Nanobody mutations against an NlpC/P60 domain protein

The target is an NlpC/P60 domain-containing protein from Micromonosporaceae, possibly one domain of a longer chain. The site is made mostly of loops, together with a short stretch of helix and the strand that follows it.

Target sequence: MPADPPTAAQVLGVARRLHDVVYVWGGVSTYGIDCSGLVHLAWRRFGVRLPRDADDQARATTPLALGEERPGDLYFFARPGRGVHHIGFVSAYPGARRQMLHACYTRRRVIDEPLAGDRADTLVAVHRVSDGRVSALGAD

Starting nanobody: QVQLQESGGGLVQAGGSLRLSCAASGSSIRGLLMGWYRQAPGKQREFVAISRNDYINYAGSVKGRFTISRDNAKNTVYLQMNSLEPEDTAVYYCNVLDDSETYWGQGTQVTVSA

In silico complex, binder last:
Amino acid sequence: MPADPPTAAQVLGVARRLHDVVYVWGGVSTYGIDCSGLVHLAWRRFGVRLPRDADDQARATTPLALGEERPGDLYFFARPGRGVHHIGFVSAYPGARRQMLHACYTRRRVIDEPLAGDRADTLVAVHRVSDGRVSALGAD
Amino acid sequence: QVQLQESGGGLVQAGGSLRLSCAASGSSIRGLLMGWYRQAPGKQREFVAISRNDYINYAGSVKGRFTISRDNAKNTVYLQMNSLEPEDTAVYYCNVLDDSETYWGQGTQVTVSA
């Protein structure tokens, strides 16, 4: 029997260990990582294969109501006239000030910071990696 | 700080249409993230549609039948619902994210009869 599927909190725990890893466009390693690379790598450690790019990750995950997000869920960002350009992990509990763990180009590294300023202004969705995904359970 | 009021619900036969309105007061909705959600008795609240600027997304179950739009001059978000089915029966809620706070309306009942 395969191991139990990971919780979003366990995946977030893996992503937190990458705090301060330098931002590298196209990166998916401890030597350098980009926004969707962080999400891809963290879920990959538990055998969950999300798409590599942020817009595909948005399409592959389940939209939630604003305010119902929990740690390990995903924030998505888009500018007017463009598709999704950024993604990060929800890192605060419901009821607290919103926080995001993400690989940030501006700060040049993986950081956990309040969801404010430009990020708050470009937020377009919150999604969850749903139970319906292929997991470490095998090919059934 | 933002107050939302949904309207336009009612009883409609399958195949019919309804247009829901979500009127906002207390702040402009221009550039804000707004969404529609629904909850049937005994079920969890479910995502329907979300909009910010030209970004729009729909739940798969309503795509092609429902359209979210907004009129900034009237400070109102709409949900046009076409080809309604009994499974669309629910209380419909709108919400808005303003300055990190999420505000919800009180909901409007939509009932679709066979």

Numbering is sequential along each chain and follows no antibody scheme. On the target, the site takes in the P63–E68 loop, the loop around P80, A96–R98 and the helix-to-strand segment A120–A125. All structures and outcomes here are computed, and none has been confirmed by experiment. Each round mutates the baseline, the best design so far.

1. We begin with N95Y in CDR3, where the asparagine rests against target L66. With this mutation, affinity will probably fall sharply. The variant has no reliable pose to inspect, but a tyrosine ring may be too large for the space beside L66.

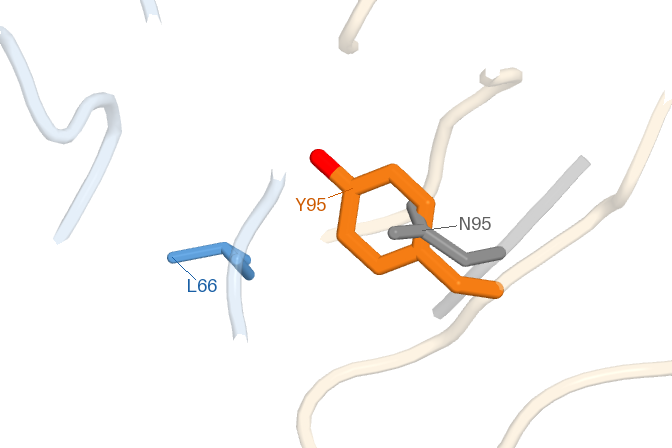
N95Y beside target L66, with the old side chain gray, the new one orange and target residues blue, as in all close-ups. Dashes in these pictures mark polar contacts in a single prediction; only those that persist from model to model count as bonds in the text.

2. Y55D replaces a CDR2 tyrosine that lies against target A78 and V124. The predicted outcome is a large loss of binding. The nanobody cannot be placed with confidence, plausibly because a short, charged side chain is a poor substitute for a ring on this nonpolar patch.

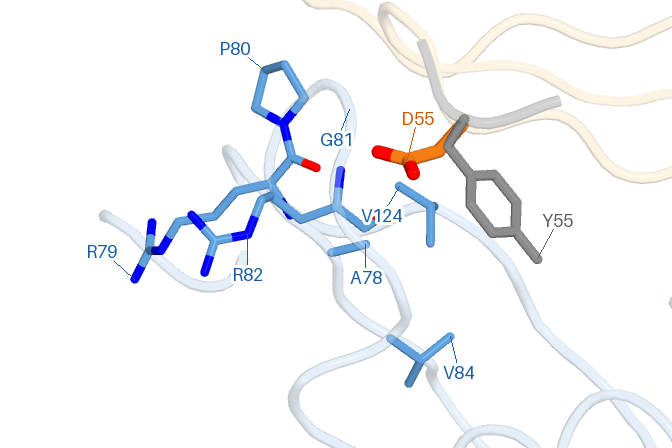
Y55D with target A78–R82, V84 and V124.

3. S100A removes the hydroxyl from a CDR3 serine whose backbone hydrogen-bonds to target R98. The computed consequence is weaker binding. Alanine keeps that backbone bond, so the contacts do not explain the loss.

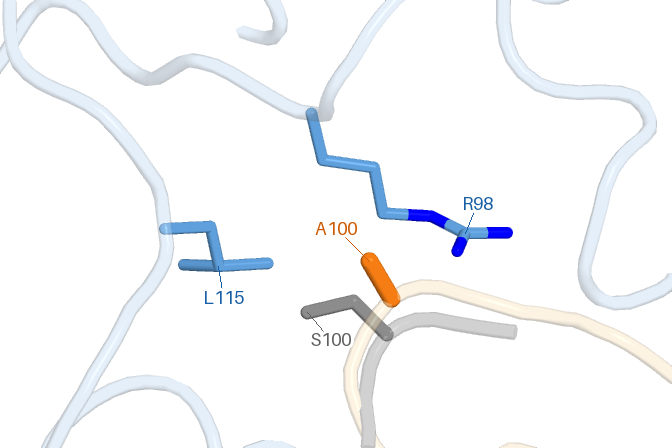
S100A with target R98 and L115.

4. T102V changes a CDR3 threonine that touches target L66 and hydrogen-bonds to target R98. In this variant, predicted recognition improves, and it becomes the baseline. Valine gives up the hydrogen bond but stays on L66, while nanobody L97 also reaches L66 and nanobody Y55 picks up target V84. Swapping a hydroxyl for a methyl preserves the branched shape and probably suits the neighboring leucine better.

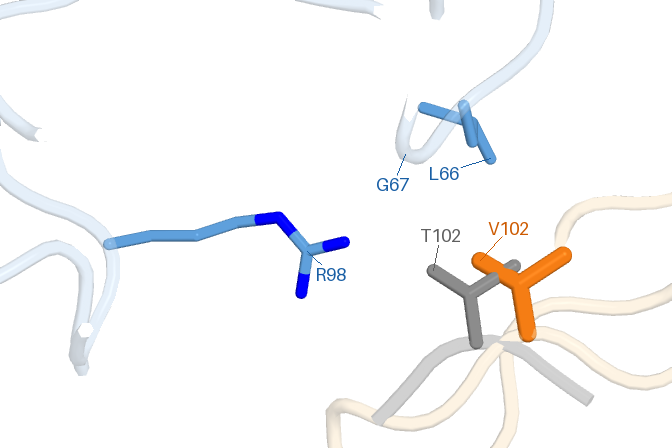
T102V with target L66, G67 and R98.

5. Y55Q alters the CDR2 tyrosine, which now sits on target V84 and V124. With glutamine here, affinity is expected to drop steeply. The new residue touches target A78, R79 and V124 and hydrogen-bonds to the backbone of target R79 and R82. At target L66, nanobody Y37 gains a bond to the backbone and nanobody L97 loses contact. The added polar bonds apparently cannot make up for the aromatic ring.

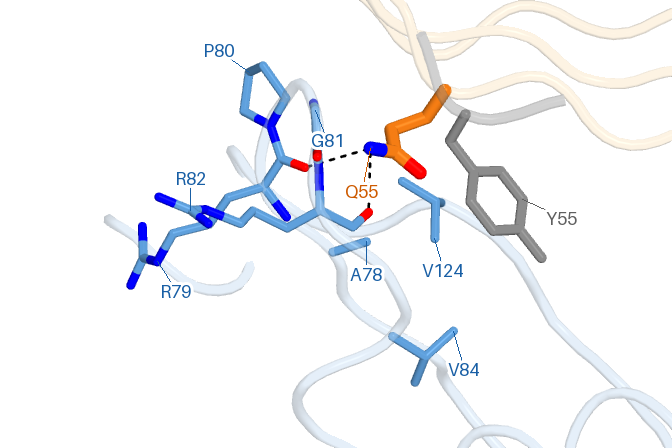
Y55Q with target A78–R82, V84 and V124.

6. V102D puts a carboxylate where the CDR3 valine meets target L66. The modelled result is a severe loss of binding. No dependable pose emerges, and I suspect the cost lies in stripping water from a charge next to a leucine.

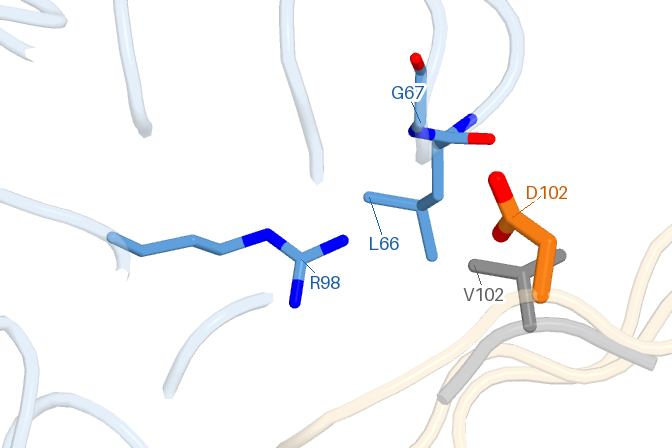
V102D, superposed on the earlier design's pose, with target L66, G67 and R98.

7. L33G removes a CDR1 side chain nestled among target L66, L123 and V124. The predicted consequence is greatly weakened binding. The arrangement of the complex becomes uncertain. Glycine would presumably leave a gap in this hydrophobic cluster and might also loosen the backbone.

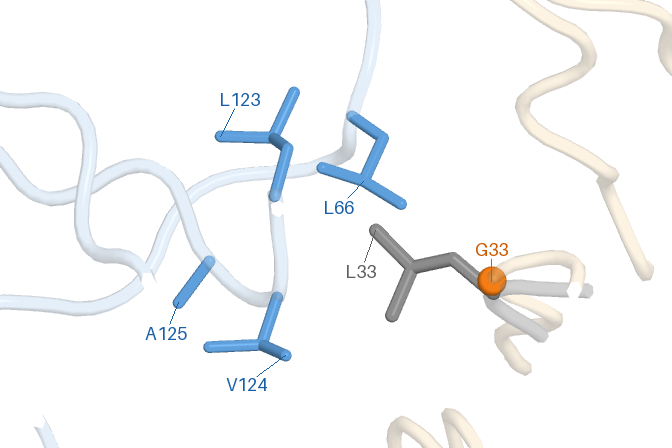
L33G with target L66 and L123–A125.

8. D54L replaces a CDR2 aspartate that leans on target P80 and hydrogen-bonds to the backbone of target G81. The variant's computed recognition is poorer than the baseline's. Leucine touches both residues but loses the bond, and nanobody Y55 slips off target V84. Nonpolar contact alone seems insufficient at this turn.

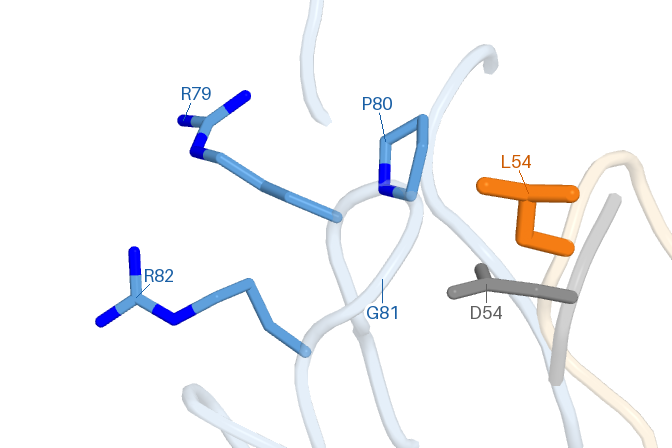
D54L with target R79–R82.

9. N53R lengthens a CDR2 residue that lies against target P80. With arginine here, affinity is predicted to rise, and the mutation joins T102V in the baseline. The arginine leaves P80 and hydrogen-bonds to the backbone of target D121, while nanobody L97 loses touch with target L66. Its reach and positive charge probably suit the area around that aspartate.

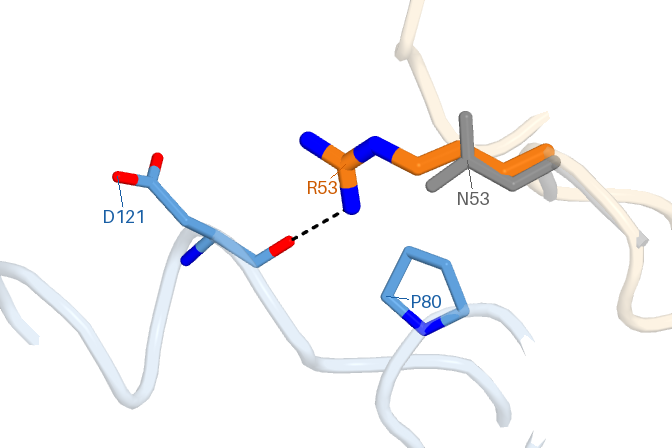
N53R with target P80 and D121.

10. I50L and R52E come together in CDR2. The isoleucine touches target L66, while the arginine hydrogen-bonds to the backbone of target A120, D121 and L123 and lies against D121 and V124. The expected outcome is a major loss of binding. There is no trustworthy pose. Glutamate's side chain cannot donate hydrogen bonds to carbonyls and may repel D121, although its effect cannot be separated from that of I50L.

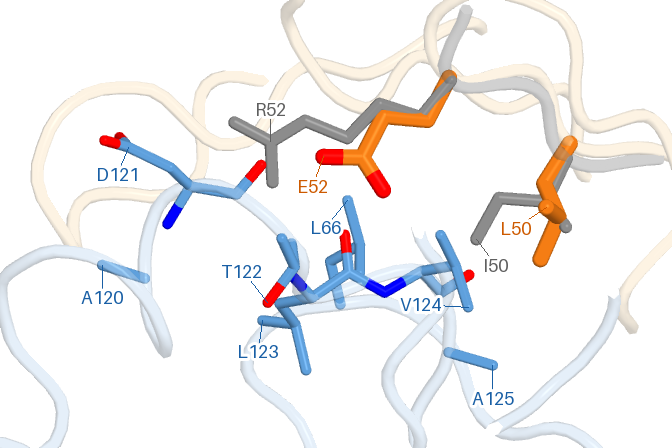
I50L and R52E, superposed on the earlier design's pose, with target L66 and A120–A125.

11. L33P substitutes proline for the CDR1 leucine that bridges target L66, L123 and V124. The modelled consequence is much weaker binding. The variant finds no convincing position on the target. Like glycine, proline lacks leucine's reach into the cluster, and it may distort the backbone as well.

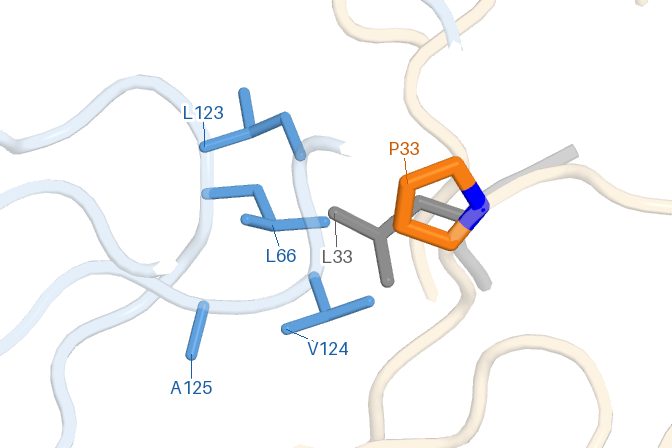
L33P with target L66 and L123–A125.

12. S100G strips the side chain from the CDR3 serine whose backbone bonds to target R98. Predicted recognition is about equal to that of the baseline, which keeps its serine. The backbone bond survives, suggesting that the serine side chain adds little. Why glycine is tolerated when alanine is not remains unclear.

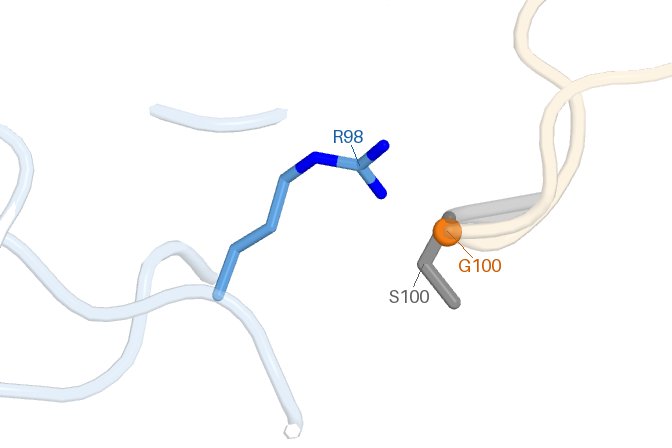
S100G with target R98.

13. R52I and Y55R change both the CDR2 arginine bonded to the backbone of target A120, D121 and L123 and the tyrosine on target V124. With this pair, affinity will probably decrease greatly. The pose is too uncertain to read. Losing either the hydrogen-bond donors or the ring could be responsible.

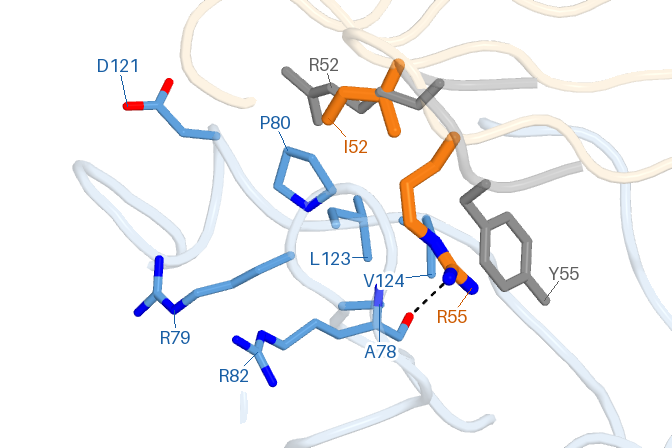
R52I and Y55R with target residues including A78, P80, D121, L123 and V124.

14. R52V changes only that arginine, which, besides bonding to the backbone, lies along target D121 and V124. The computed outcome is a large loss of binding. No reliable complex is obtained, but the effect can now be assigned to position 52. Valine presumably falls short because it has neither the length nor the donors to engage the target backbone.

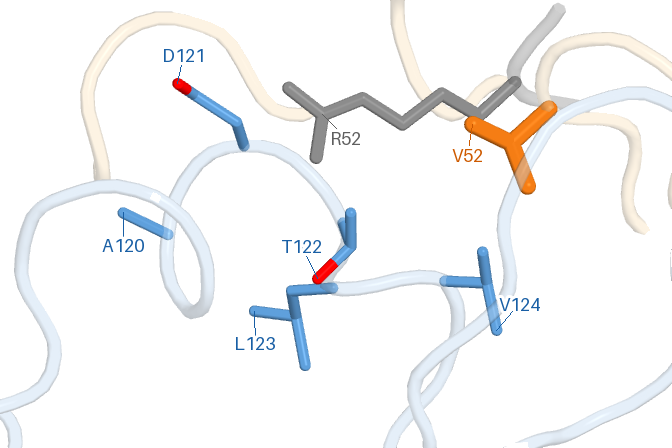
R52V with target A120–V124.

15. V102S places a small polar residue where the CDR3 valine contacts target L66. The expected consequence is drastically weakened binding. The nanobody's placement is unresolved. Since threonine supports a pose and valine does better, while serine and aspartate fare badly, the position seems to need a branched, methyl-bearing side chain.

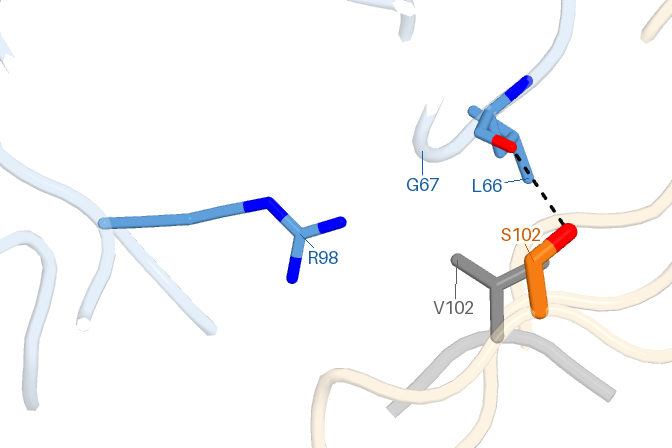
V102S with target L66, G67 and R98.

16. D54T exchanges the CDR2 aspartate that touches target P80 and bonds to the backbone of target G81. In this variant, modelled recognition falls below the baseline's. Threonine keeps the bond but loses P80, while nanobody Y55 gains target A78. Leucine showed the opposite trade, so aspartate may be preferred because it supplies both interactions.

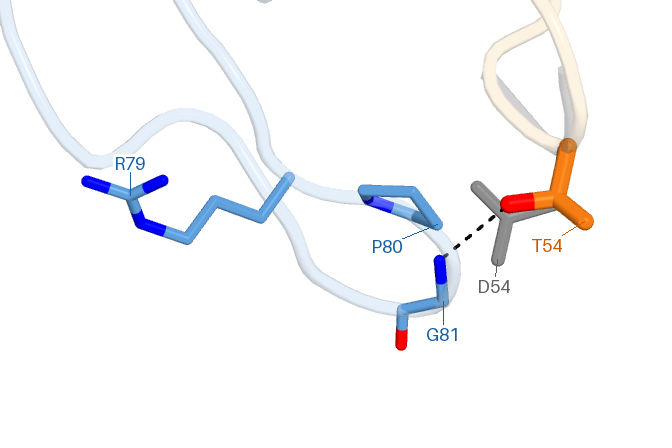
D54T with target R79–G81.

17. D54F and N95L put hydrophobic residues in place of the CDR2 aspartate at target P80 and G81 and the CDR3 asparagine on target L66. Given both mutations, affinity is predicted to plunge. Without a credible pose, and with neither tried alone, we cannot divide the blame. Each does remove a small polar residue whose replacement was already unfavorable in other rounds.

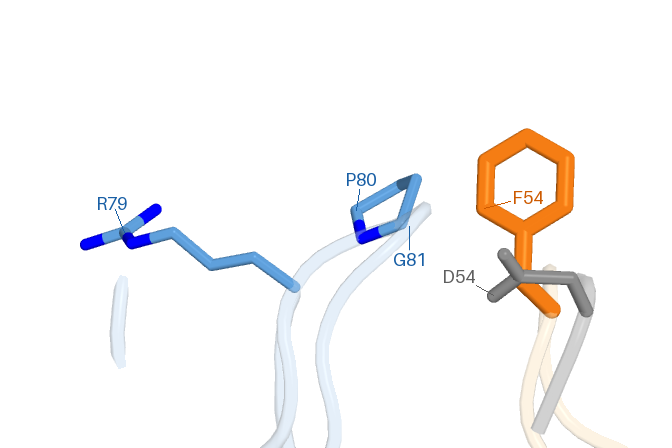
D54F, superposed on the earlier design's pose, with target R79–G81.

18. D98H and S100D both lie in CDR3, where the aspartate has no consistent target contact and the serine's backbone bonds to target R98. The predicted outcome is a gain in binding, and both are carried forward. Nanobody H98 still has no steady partner. Nanobody D100 keeps the existing bond, lies against target R97 and R98, and adds a salt bridge to R98 and a hydrogen bond to its backbone. Nanobody Y37 and N95 also gain bonds to the backbone of target L66. Charge pairing is a likely explanation, although neither mutation is tested alone.

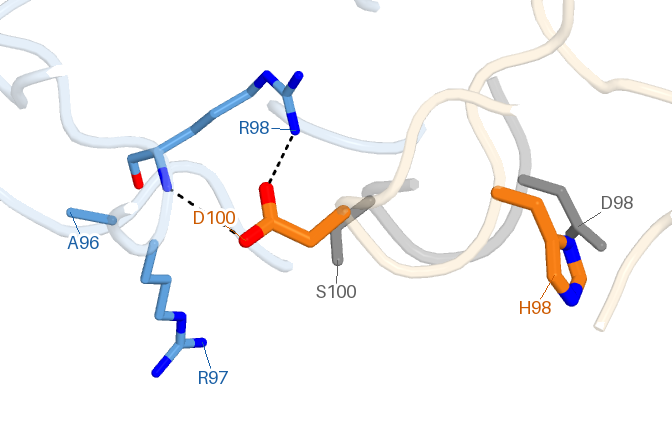
D98H and S100D with target A96–R98.

The best design overall carries N53R, D98H, S100D and T102V. It is predicted to bind far better than the starting nanobody, and its interface is modelled with confidence.

Final nanobody: QVQLQESGGGLVQAGGSLRLSCAASGSSIRGLLMGWYRQAPGKQREFVAISRRDYINYAGSVKGRFTISRDNAKNTVYLQMNSLEPEDTAVYYCNVLHDDEVYWGQGTQVTVSA

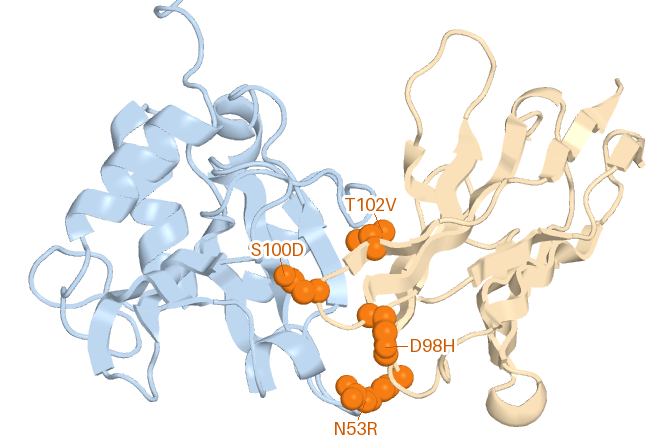
The final complex, with the target pale blue, the nanobody pale orange and side chains that differ from the start as orange spheres.

The predictions favor a binder that covers target L66, L123 and V124 with well-fitting nonpolar surface: leucine at nanobody position 33, tyrosine's ring at 55 and valine at 102. Nanobody I50 and N95 also meet target L66, the asparagine bonding to its backbone. The framework contributes Y37 and W104 on target A65, F47 on target P63 and R45 paired with target E68, though no mutation tests these.

Around that center, they favor polar residues matched to the target's backbone and charges. In CDR2, that means R52 for the backbone of target A120, D121 and L123, R53 for target D121, with which it forms a salt bridge in the final model, and D54 for the target's P80–G81 turn. In CDR3, it means an aspartate at 100 facing target R98, judged only in company with D98H.

The changes they disfavor on the nanobody are glycine or proline at 33, loss of the arginine at 52 or the aspartate at 54, a polar nonaromatic residue at 55, a bulky ring at 95, alanine at 100, and serine or aspartate at 102. Extra hydrogen bonds appear to be a poor trade when they cost hydrophobic packing.